Designing a minibinder against small ribosomal subunit protein bS6

The target, bS6 from Petrotogaceae: MGKRYYETMFVIRTDIPEEERNALAEKVRGWIEGQLEGEVEEFTRWGVRKLAYRTQKGKFTEGDYTYIIYKADPEKVNQLDDLFKVNQEIFRFQTIRREDLEKKVRKTQKESKIKVEEPETSEEI

The starting binder, a helical design of 94 residues: QEFTSEQEAEDLKALEFLAMRMFRLIKKEGLSIREAFKVAFNRRKDSGNEGLENLAENNGYDFEEMDDPELLEEFFDEQEEILEEFIEALEEPQ

This is the structural model for those sequences.
Amino acid sequence: MGKRYYETMFVIRTDIPEEERNALAEKVRGWIEGQLEGEVEEFTRWGVRKLAYRTQKGKFTEGDYTYIIYKADPEKVNQLDDLFKVNQEIFRFQTIRREDLEKKVRKTQKESKIKVEEPETSEEI
Amino acid sequence: QEFTSEQEAEDLKALEFLAMRMFRLIKKEGLSIREAFKVAFNRRKDSGNEGLENLAENNGYDFEEMDDPELLEEFFDEQEEILEEFIEALEEPQ
């Protein structure tokens, strides 16, 4: 089994300057490409948004959101969580697997376009 | 079903990320909030922090049965108000 598709979303505290937030987001991309040996397919700086709720420990009223879509080895993806945990400037993060993108690649190997949603098509084990 | 303050915080984080993914589907793909919920929830997959599984189970659902469209509709109806609050917060850039 080769690499799988993942999407990682993370939130950077806004009490640091925008230039530093940009550099941190690029650093996360570097972790994915470097330590995870991942192949980044989309890197989107969503930007600063209000937080709907504060955590019990948090004083933040806003966060700087980024998401990254990439391919990586499933055995290495959990390393990203460890990197986030030691970085206090990133206070929320989540990674999910994008099986929908994996199905699109299998169906469209002859075509270049990627659709958001495909009809049910299964590959049984 | 008993909550702790830590469990409530984790459920809110799971809802926040779900709302963020729904927001992108609404804006980029033109989905309704209900359609976006179904798509975003079904992208529930592994990489160490499975907040959606805990969220569903804390609300009385068996996560493995949540492929059922009727159960998803019931769960969405229960979460709709709070998801709308998260989405509303996301709509205005700062």

The site lies mostly on the target's beta sheet. There, Met9, Trp46, Tyr65 and Ile96 offer nonpolar surface among charged residues such as Glu7, Glu42 and Arg92. The target's Val48 to Tyr53 form one flank, and its Arg97 to Asp100 another. The binder meets the sheet with helix 1, the first flank with helix 4 and its tail, and the second with helix 2. Both chains have a Gln94.

All structures and outcomes described here are computed predictions, and none has been measured in an experiment. Each round edits the current lead, the best design so far, and is judged against it.

Q: Round 1 makes Phe17Tyr in helix 1 of the starting binder. What is the predicted effect?

A: The edit is predicted to be neutral and is not kept. Phe17 rests against the target's Met9, Arg92, Phe93 and Gln94. Tyrosine gives up Met9 but hydrogen bonds to the backbone of Phe93, while binder Arg24 gains a salt bridge to target Glu42. These changes may roughly cancel.

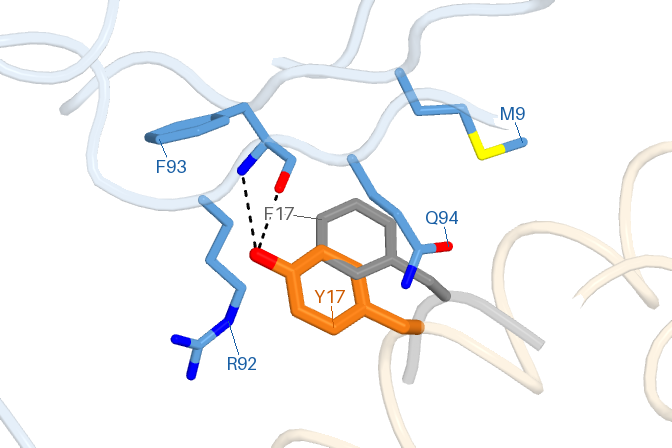
Phe17Tyr, with the old side chain in gray, the new one in orange, and target Met9, Arg92, Phe93 and Gln94 in blue. Throughout, dashed lines are the polar contacts of just the one model drawn; the description keeps to bonds found in a majority of the models.

Q: How does Arg44Met, in helix 2, fare in round 2?

A: It is predicted to be strongly beneficial, and this design becomes the current lead. Arginine has no stable partner on the target, whereas methionine grazes target Gln94 and Ile96. Binder Ser47 also settles against Ile96, binder Gln94 reaches target Glu62, and binder Arg24 switches its salt bridge from target Glu7 to Glu42. A nonpolar side chain probably suits the surface around Ile96 better than a charge, though its light contact alone hardly explains so large a gain.

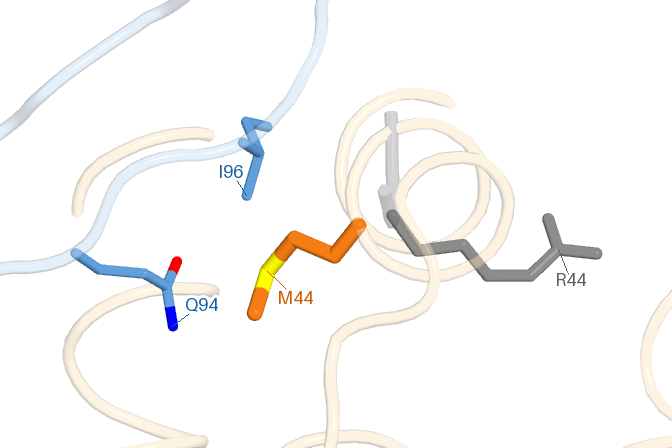
Arg44Met beside target Gln94 and Ile96.

Q: Round 3 tries Phe86Val in helix 4. What follows?

A: The prediction is deleterious, so Phe86 stays. Both side chains lie against target Ala52 and Tyr53. Binder Ile82 gains contact with Tyr53, and binder Gln94 loses target Glu62. The short, branched valine probably fills this space less well than a ring.

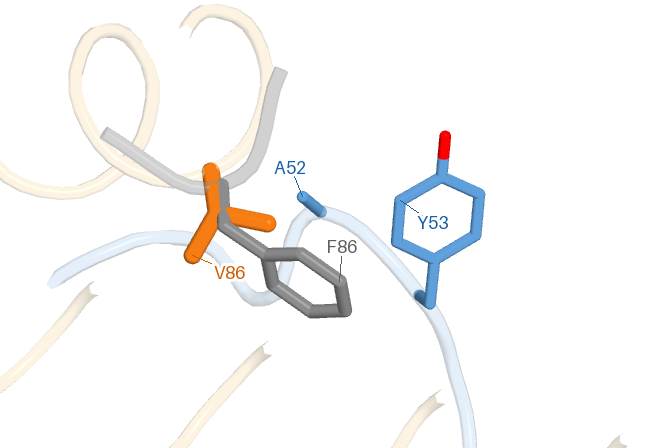
Phe86Val with target Ala52 and Tyr53.

Q: What about Phe86Met, at the same position, in round 4?

A: This edit is predicted to be neutral, and the current lead stands. Methionine retains target Ala52 and Tyr53. The surrounding changes match those seen with valine, and binder Phe17 also loses target Met9. Together, these rounds suggest that position 86 needs nonpolar reach more than aromaticity.

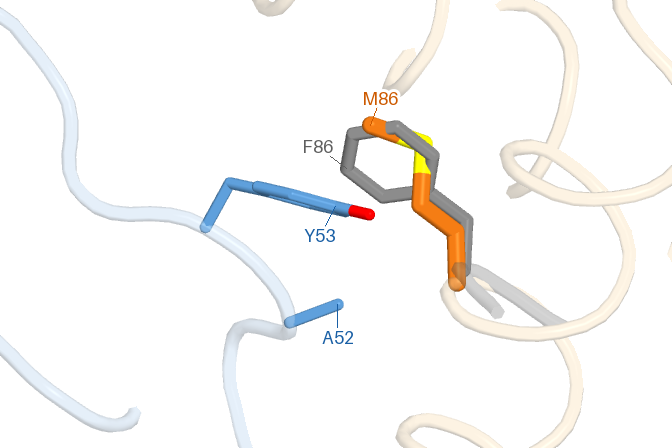
Phe86Met with target Ala52 and Tyr53.

Q: Round 5 pairs Lys13Arg in helix 1 with Met44Gly in helix 2. How does the pair do?

A: The pair is predicted to be deleterious and is dropped. Lys13 only skims target Arg92, and arginine puts its positive charge close to that like-charged residue. Glycine gives up methionine's light contact with target Gln94 and Ile96, and binder Phe17 loses target Met9. Repulsion, lost packing or glycine's tendency to loosen a helix could each contribute.

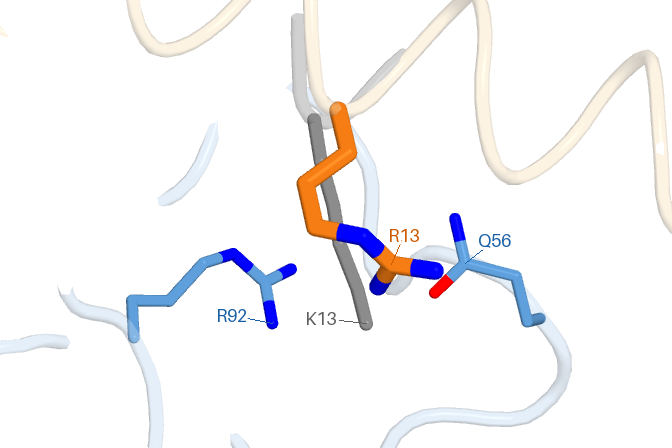
Lys13Arg near target Gln56 and Arg92.

Q: What does Glu16Leu, in helix 1, do in round 6?

A: A strongly deleterious effect is predicted, so Glu16 remains. Glutamate forms a hydrogen bond with target Tyr65 and a salt bridge with target Arg92. Leucine can make neither and instead leans on target Leu51 and Tyr65. The binder shifts, picking up contacts elsewhere while helix 4 loses its hold on target Lys50 and Ala52. The glutamate's polar bonds probably help position the whole binder.

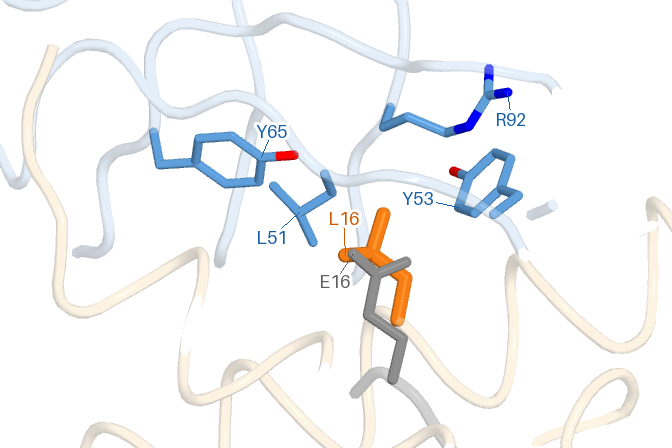
Glu16Leu among target Leu51, Tyr53, Tyr65 and Arg92.

Q: Round 7 places Glu92Gln in the binder's tail. What is the outcome?

A: It is predicted to be neutral and is not adopted. Either side chain only brushes target Val48 and Arg49, and binder Gln94 loses target Glu62. The charge at this peripheral position seems to matter little by itself.

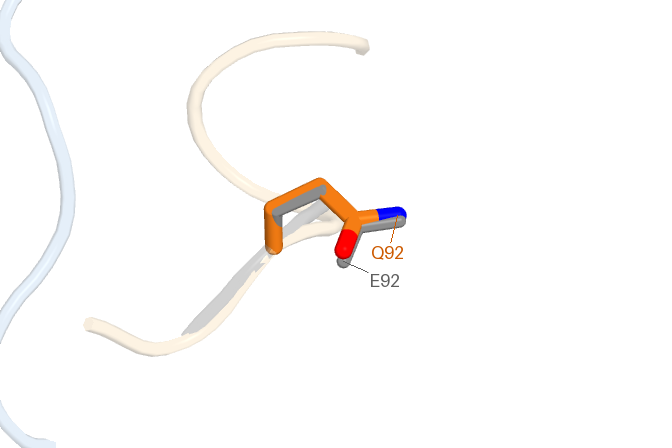
Glu92Gln, with no target residue close enough to be drawn.

Q: How does Arg43His, in helix 2, compare in round 8?

A: The prediction is neutral, leaving the current lead unchanged. Arg43 forms a salt bridge with target Asp100 but lies against the like-charged target Arg98. Histidine touches both and hydrogen bonds to Asp100, while binder Arg24 regains its salt bridge to target Glu7. Weaker attraction at position 43 may be offset by less repulsion.

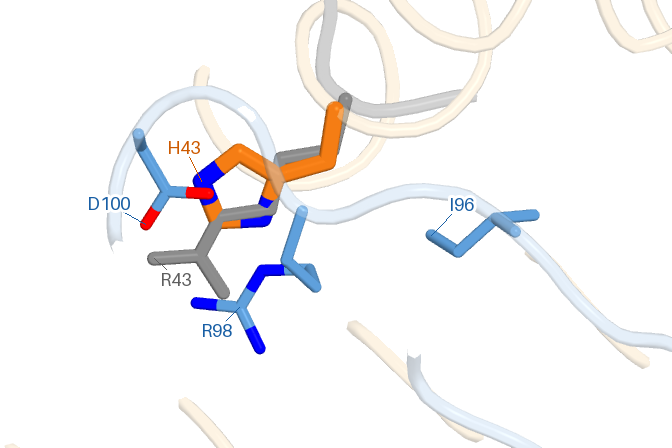
Arg43His with target Ile96, Arg98 and Asp100.

Q: Round 9 combines Met44Arg in helix 2 with Pro93Ser in the tail. What happens?

A: Together they are predicted to be strongly deleterious, and neither is kept. Arginine loses methionine's contact with target Gln94 and Ile96, and serine only grazes target Arg49, where proline sits snugly. The binder moves. Despite some new contacts, its Ser47 loses a hydrogen bond to the backbone of target Arg97, and its Phe86 leaves target Tyr53. Undoing round 2 could explain much of the loss, so the serine's share is unclear.

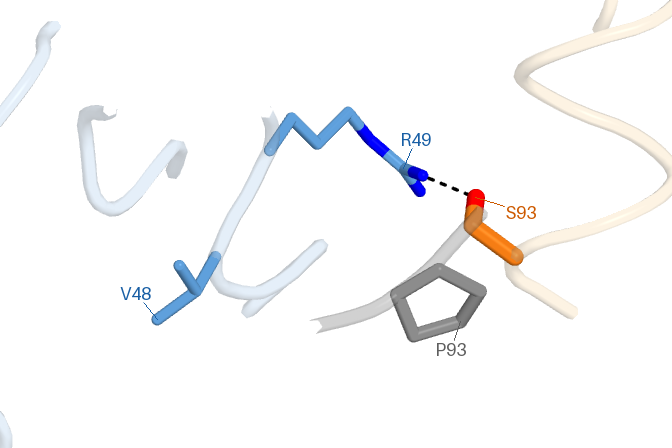
Pro93Ser beside target Val48 and Arg49.

Q: What comes of Met20Ile in helix 1 with Gln94Arg in the tail, in round 10?

A: This combination is predicted to be deleterious and is set aside. Isoleucine keeps target Met9 and Tyr65 and adds Trp46. Arginine preserves the backbone hydrogen bond to target Val48 and forms a salt bridge with target Glu62, but loses target Arg49. The contacts do not clearly explain the result. Isoleucine's branching may fit poorly, or the added charge may be unwelcome near target Arg49 and Lys50.

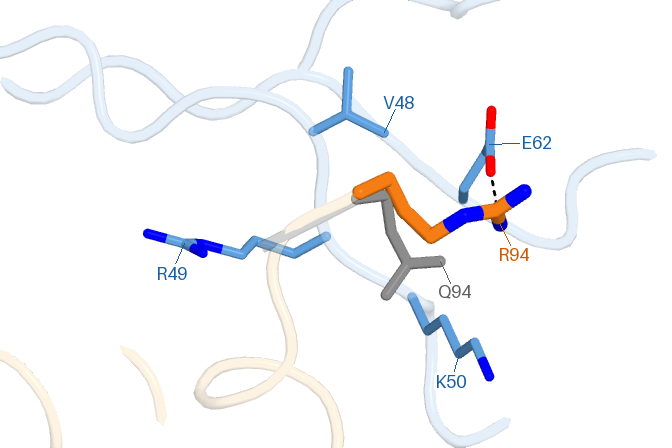
Binder Gln94Arg with target Val48, Arg49, Lys50 and Glu62.

Q: Round 11 reverses a charge in helix 1 with Glu29Lys. What is the effect?

A: The reversal is predicted to be neutral, and Glu29 stays. Glutamate has no lasting target contact, while lysine comes near the like-charged target Lys104. Any repulsion seems too peripheral to matter.

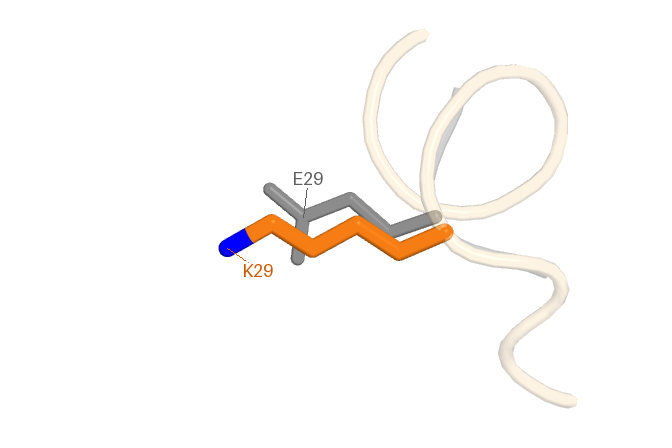
Glu29Lys, with no target residue near enough to appear.

Q: How do Ser47Met in helix 2 and Gln94Tyr in the tail fare in round 12?

A: They are predicted to be strongly deleterious and are discarded. In the current lead, Ser47 touches target Ile96 and hydrogen bonds to the backbone of target Arg97, while binder Gln94 pairs backbone to backbone with target Val48. The edited binder cannot be placed reliably on the target, so its contacts are unknown. Either larger side chain might crowd its surroundings.

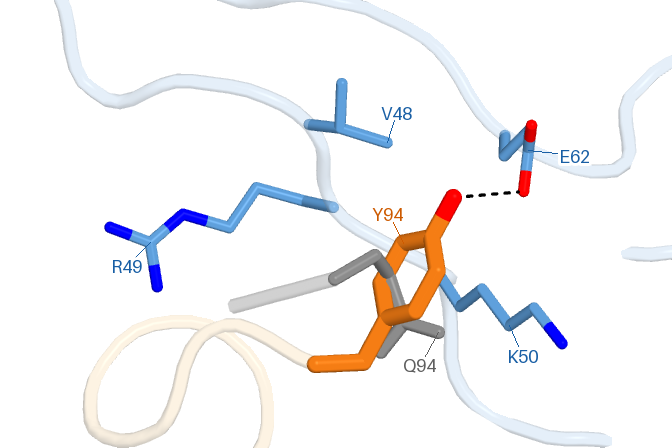
Binder Gln94Tyr with target Val48, Arg49, Lys50 and Glu62.

Q: Round 13 joins Phe86Met in helix 4 with Glu92Gln in the tail. What do they do together?

A: Like each edit alone, the pair is predicted to be neutral, and it is not carried forward. Methionine holds target Ala52 and Tyr53, and glutamine adds a faint contact with target Lys50. Several contacts lapse, including the hydrogen bond from binder Glu16 to target Tyr65. That bond thus seems dispensable, hinting that the salt bridge is the greater loss in round 6.

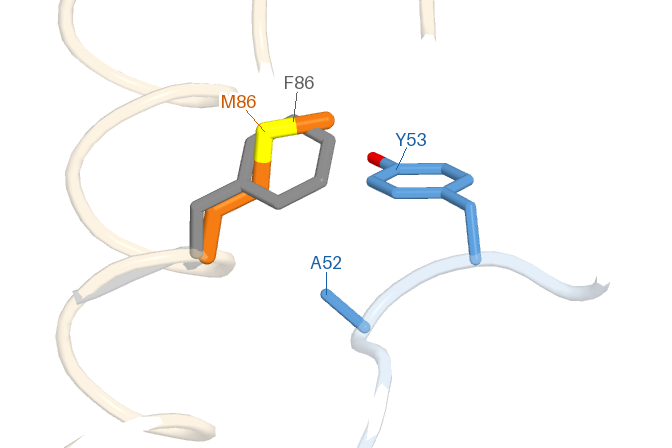
Phe86Met next to target Ala52 and Tyr53.

Q: Round 14 joins Glu91Ser, at the end of helix 4, with Glu92Gln in the tail. What is the result?

A: The pair is predicted to be beneficial, and both edits join Met44 in the current lead. Glu91 has no steady partner, whereas serine lightly meets target Arg49. Gln92 brushes target Lys50 as well as Val48 and Arg49. Since Glu92Gln alone is neutral, Glu91Ser appears to make the difference, by itself or in combination. These faint contacts do not reveal why.

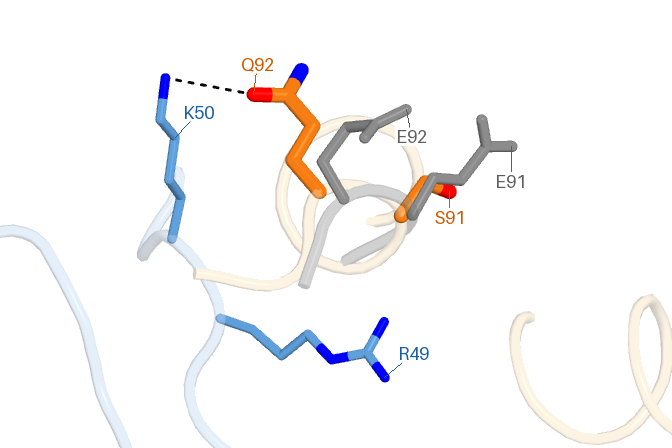
Glu91Ser and Glu92Gln near target Arg49 and Lys50.

Q: What do Leu12Phe and Phe23Asn, both in helix 1, do in round 15?

A: The predicted effect is strongly deleterious, and both are dropped. Phe12 keeps leucine's contact with target Tyr53 and adds target Arg54, but binder Glu85 loses its hydrogen bond to Tyr53. Phe23 lies against target Trp46, which asparagine scarcely reaches, and binder Met20 and Arg24 lose that tryptophan too. Uncovering its broad ring is a plausible cause, though neither edit is tested alone.

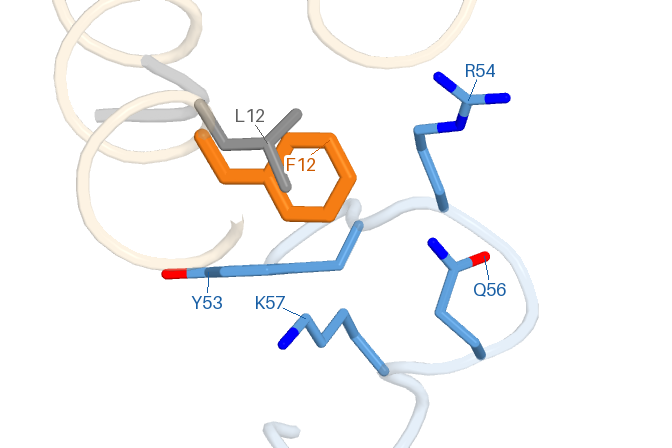
Leu12Phe with target Tyr53, Arg54, Gln56 and Lys57.

Q: Round 16 makes Pro93Leu in the tail. How does it compare?

A: It is predicted to be strongly deleterious, so proline stays. Both residues rest on target Arg49, although neighboring binder Gln94 loses target Lys50. That small change does not readily explain the size of the effect. Proline's rigid ring may hold the tail in shape, which would also fit round 9.

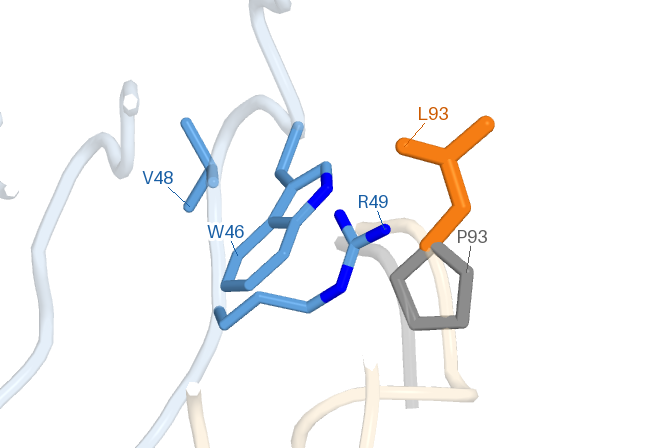
Pro93Leu with target Trp46, Val48 and Arg49.

Q: What follows from Phe17Asn in helix 1 and Asp46Asn in helix 2, in round 17?

A: These edits are predicted to be strongly deleterious and are not kept. Asn17 hydrogen bonds to target Gln94 but gives up the ring's contacts with target Met9, Arg92 and Phe93. Binder Arg21 moves its hydrogen bond to the backbone of target Gln94, and binder Met20 loses target Trp46. Binder position 46 only skims target Glu99 either way. Losing the ring is the likelier cause, consistent with tyrosine being tolerated, but Asp46Asn may contribute.

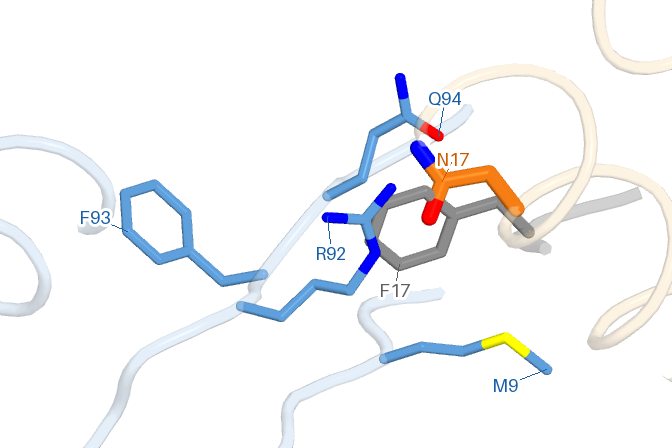
Phe17Asn with target Met9, Arg92, Phe93 and Gln94.

The best design overall comes from round 14 and carries Arg44Met, Glu91Ser and Glu92Gln. Together these edits are predicted to be strongly beneficial relative to the start, and the interface is modelled with confidence.

Its sequence: QEFTSEQEAEDLKALEFLAMRMFRLIKKEGLSIREAFKVAFNRMKDSGNEGLENLAENNGYDFEEMDDPELLEEFFDEQEEILEEFIEALSQPQ

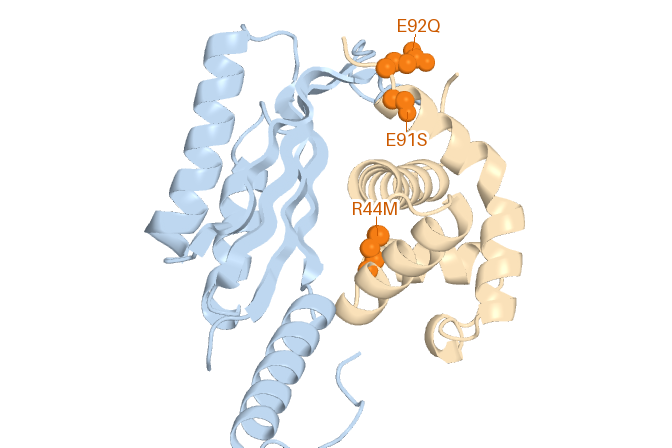
The whole final complex, with the target in pale blue, the binder in pale orange, and side chains that differ from the start as orange spheres.

The predictions favor a binder whose helix 1 covers the target's sheet with large nonpolar side chains: an aromatic ring at position 17 against target Arg92 and Phe93, with Met20 and Phe23 over target Trp46. Charged partners surround this patch, notably binder Glu16 for target Arg92. Binder Arg21, Arg24 and Lys28 also pair with target Glu7 or Glu42, though no round edits them.

On the flanks, the predictions favor methionine over arginine at binder position 44, near target Ile96, and phenylalanine or methionine at 86, against target Ala52 and Tyr53. They also favor Ser91 with Gln92, and proline at 93. Ser47 and the binder's Gln94 hydrogen bond to the target's backbone and seem worth keeping, although they are edited only in pairs. Binder positions 29 and 43 tolerate the substitutions tried.

The clearest things to avoid are leucine in place of Glu16, a short side chain such as valine at 86, and replacing Pro93. With less certainty, the predictions also disfavor small polar residues at 17 and 23, glycine at 44, and added bulk at 47 and 94.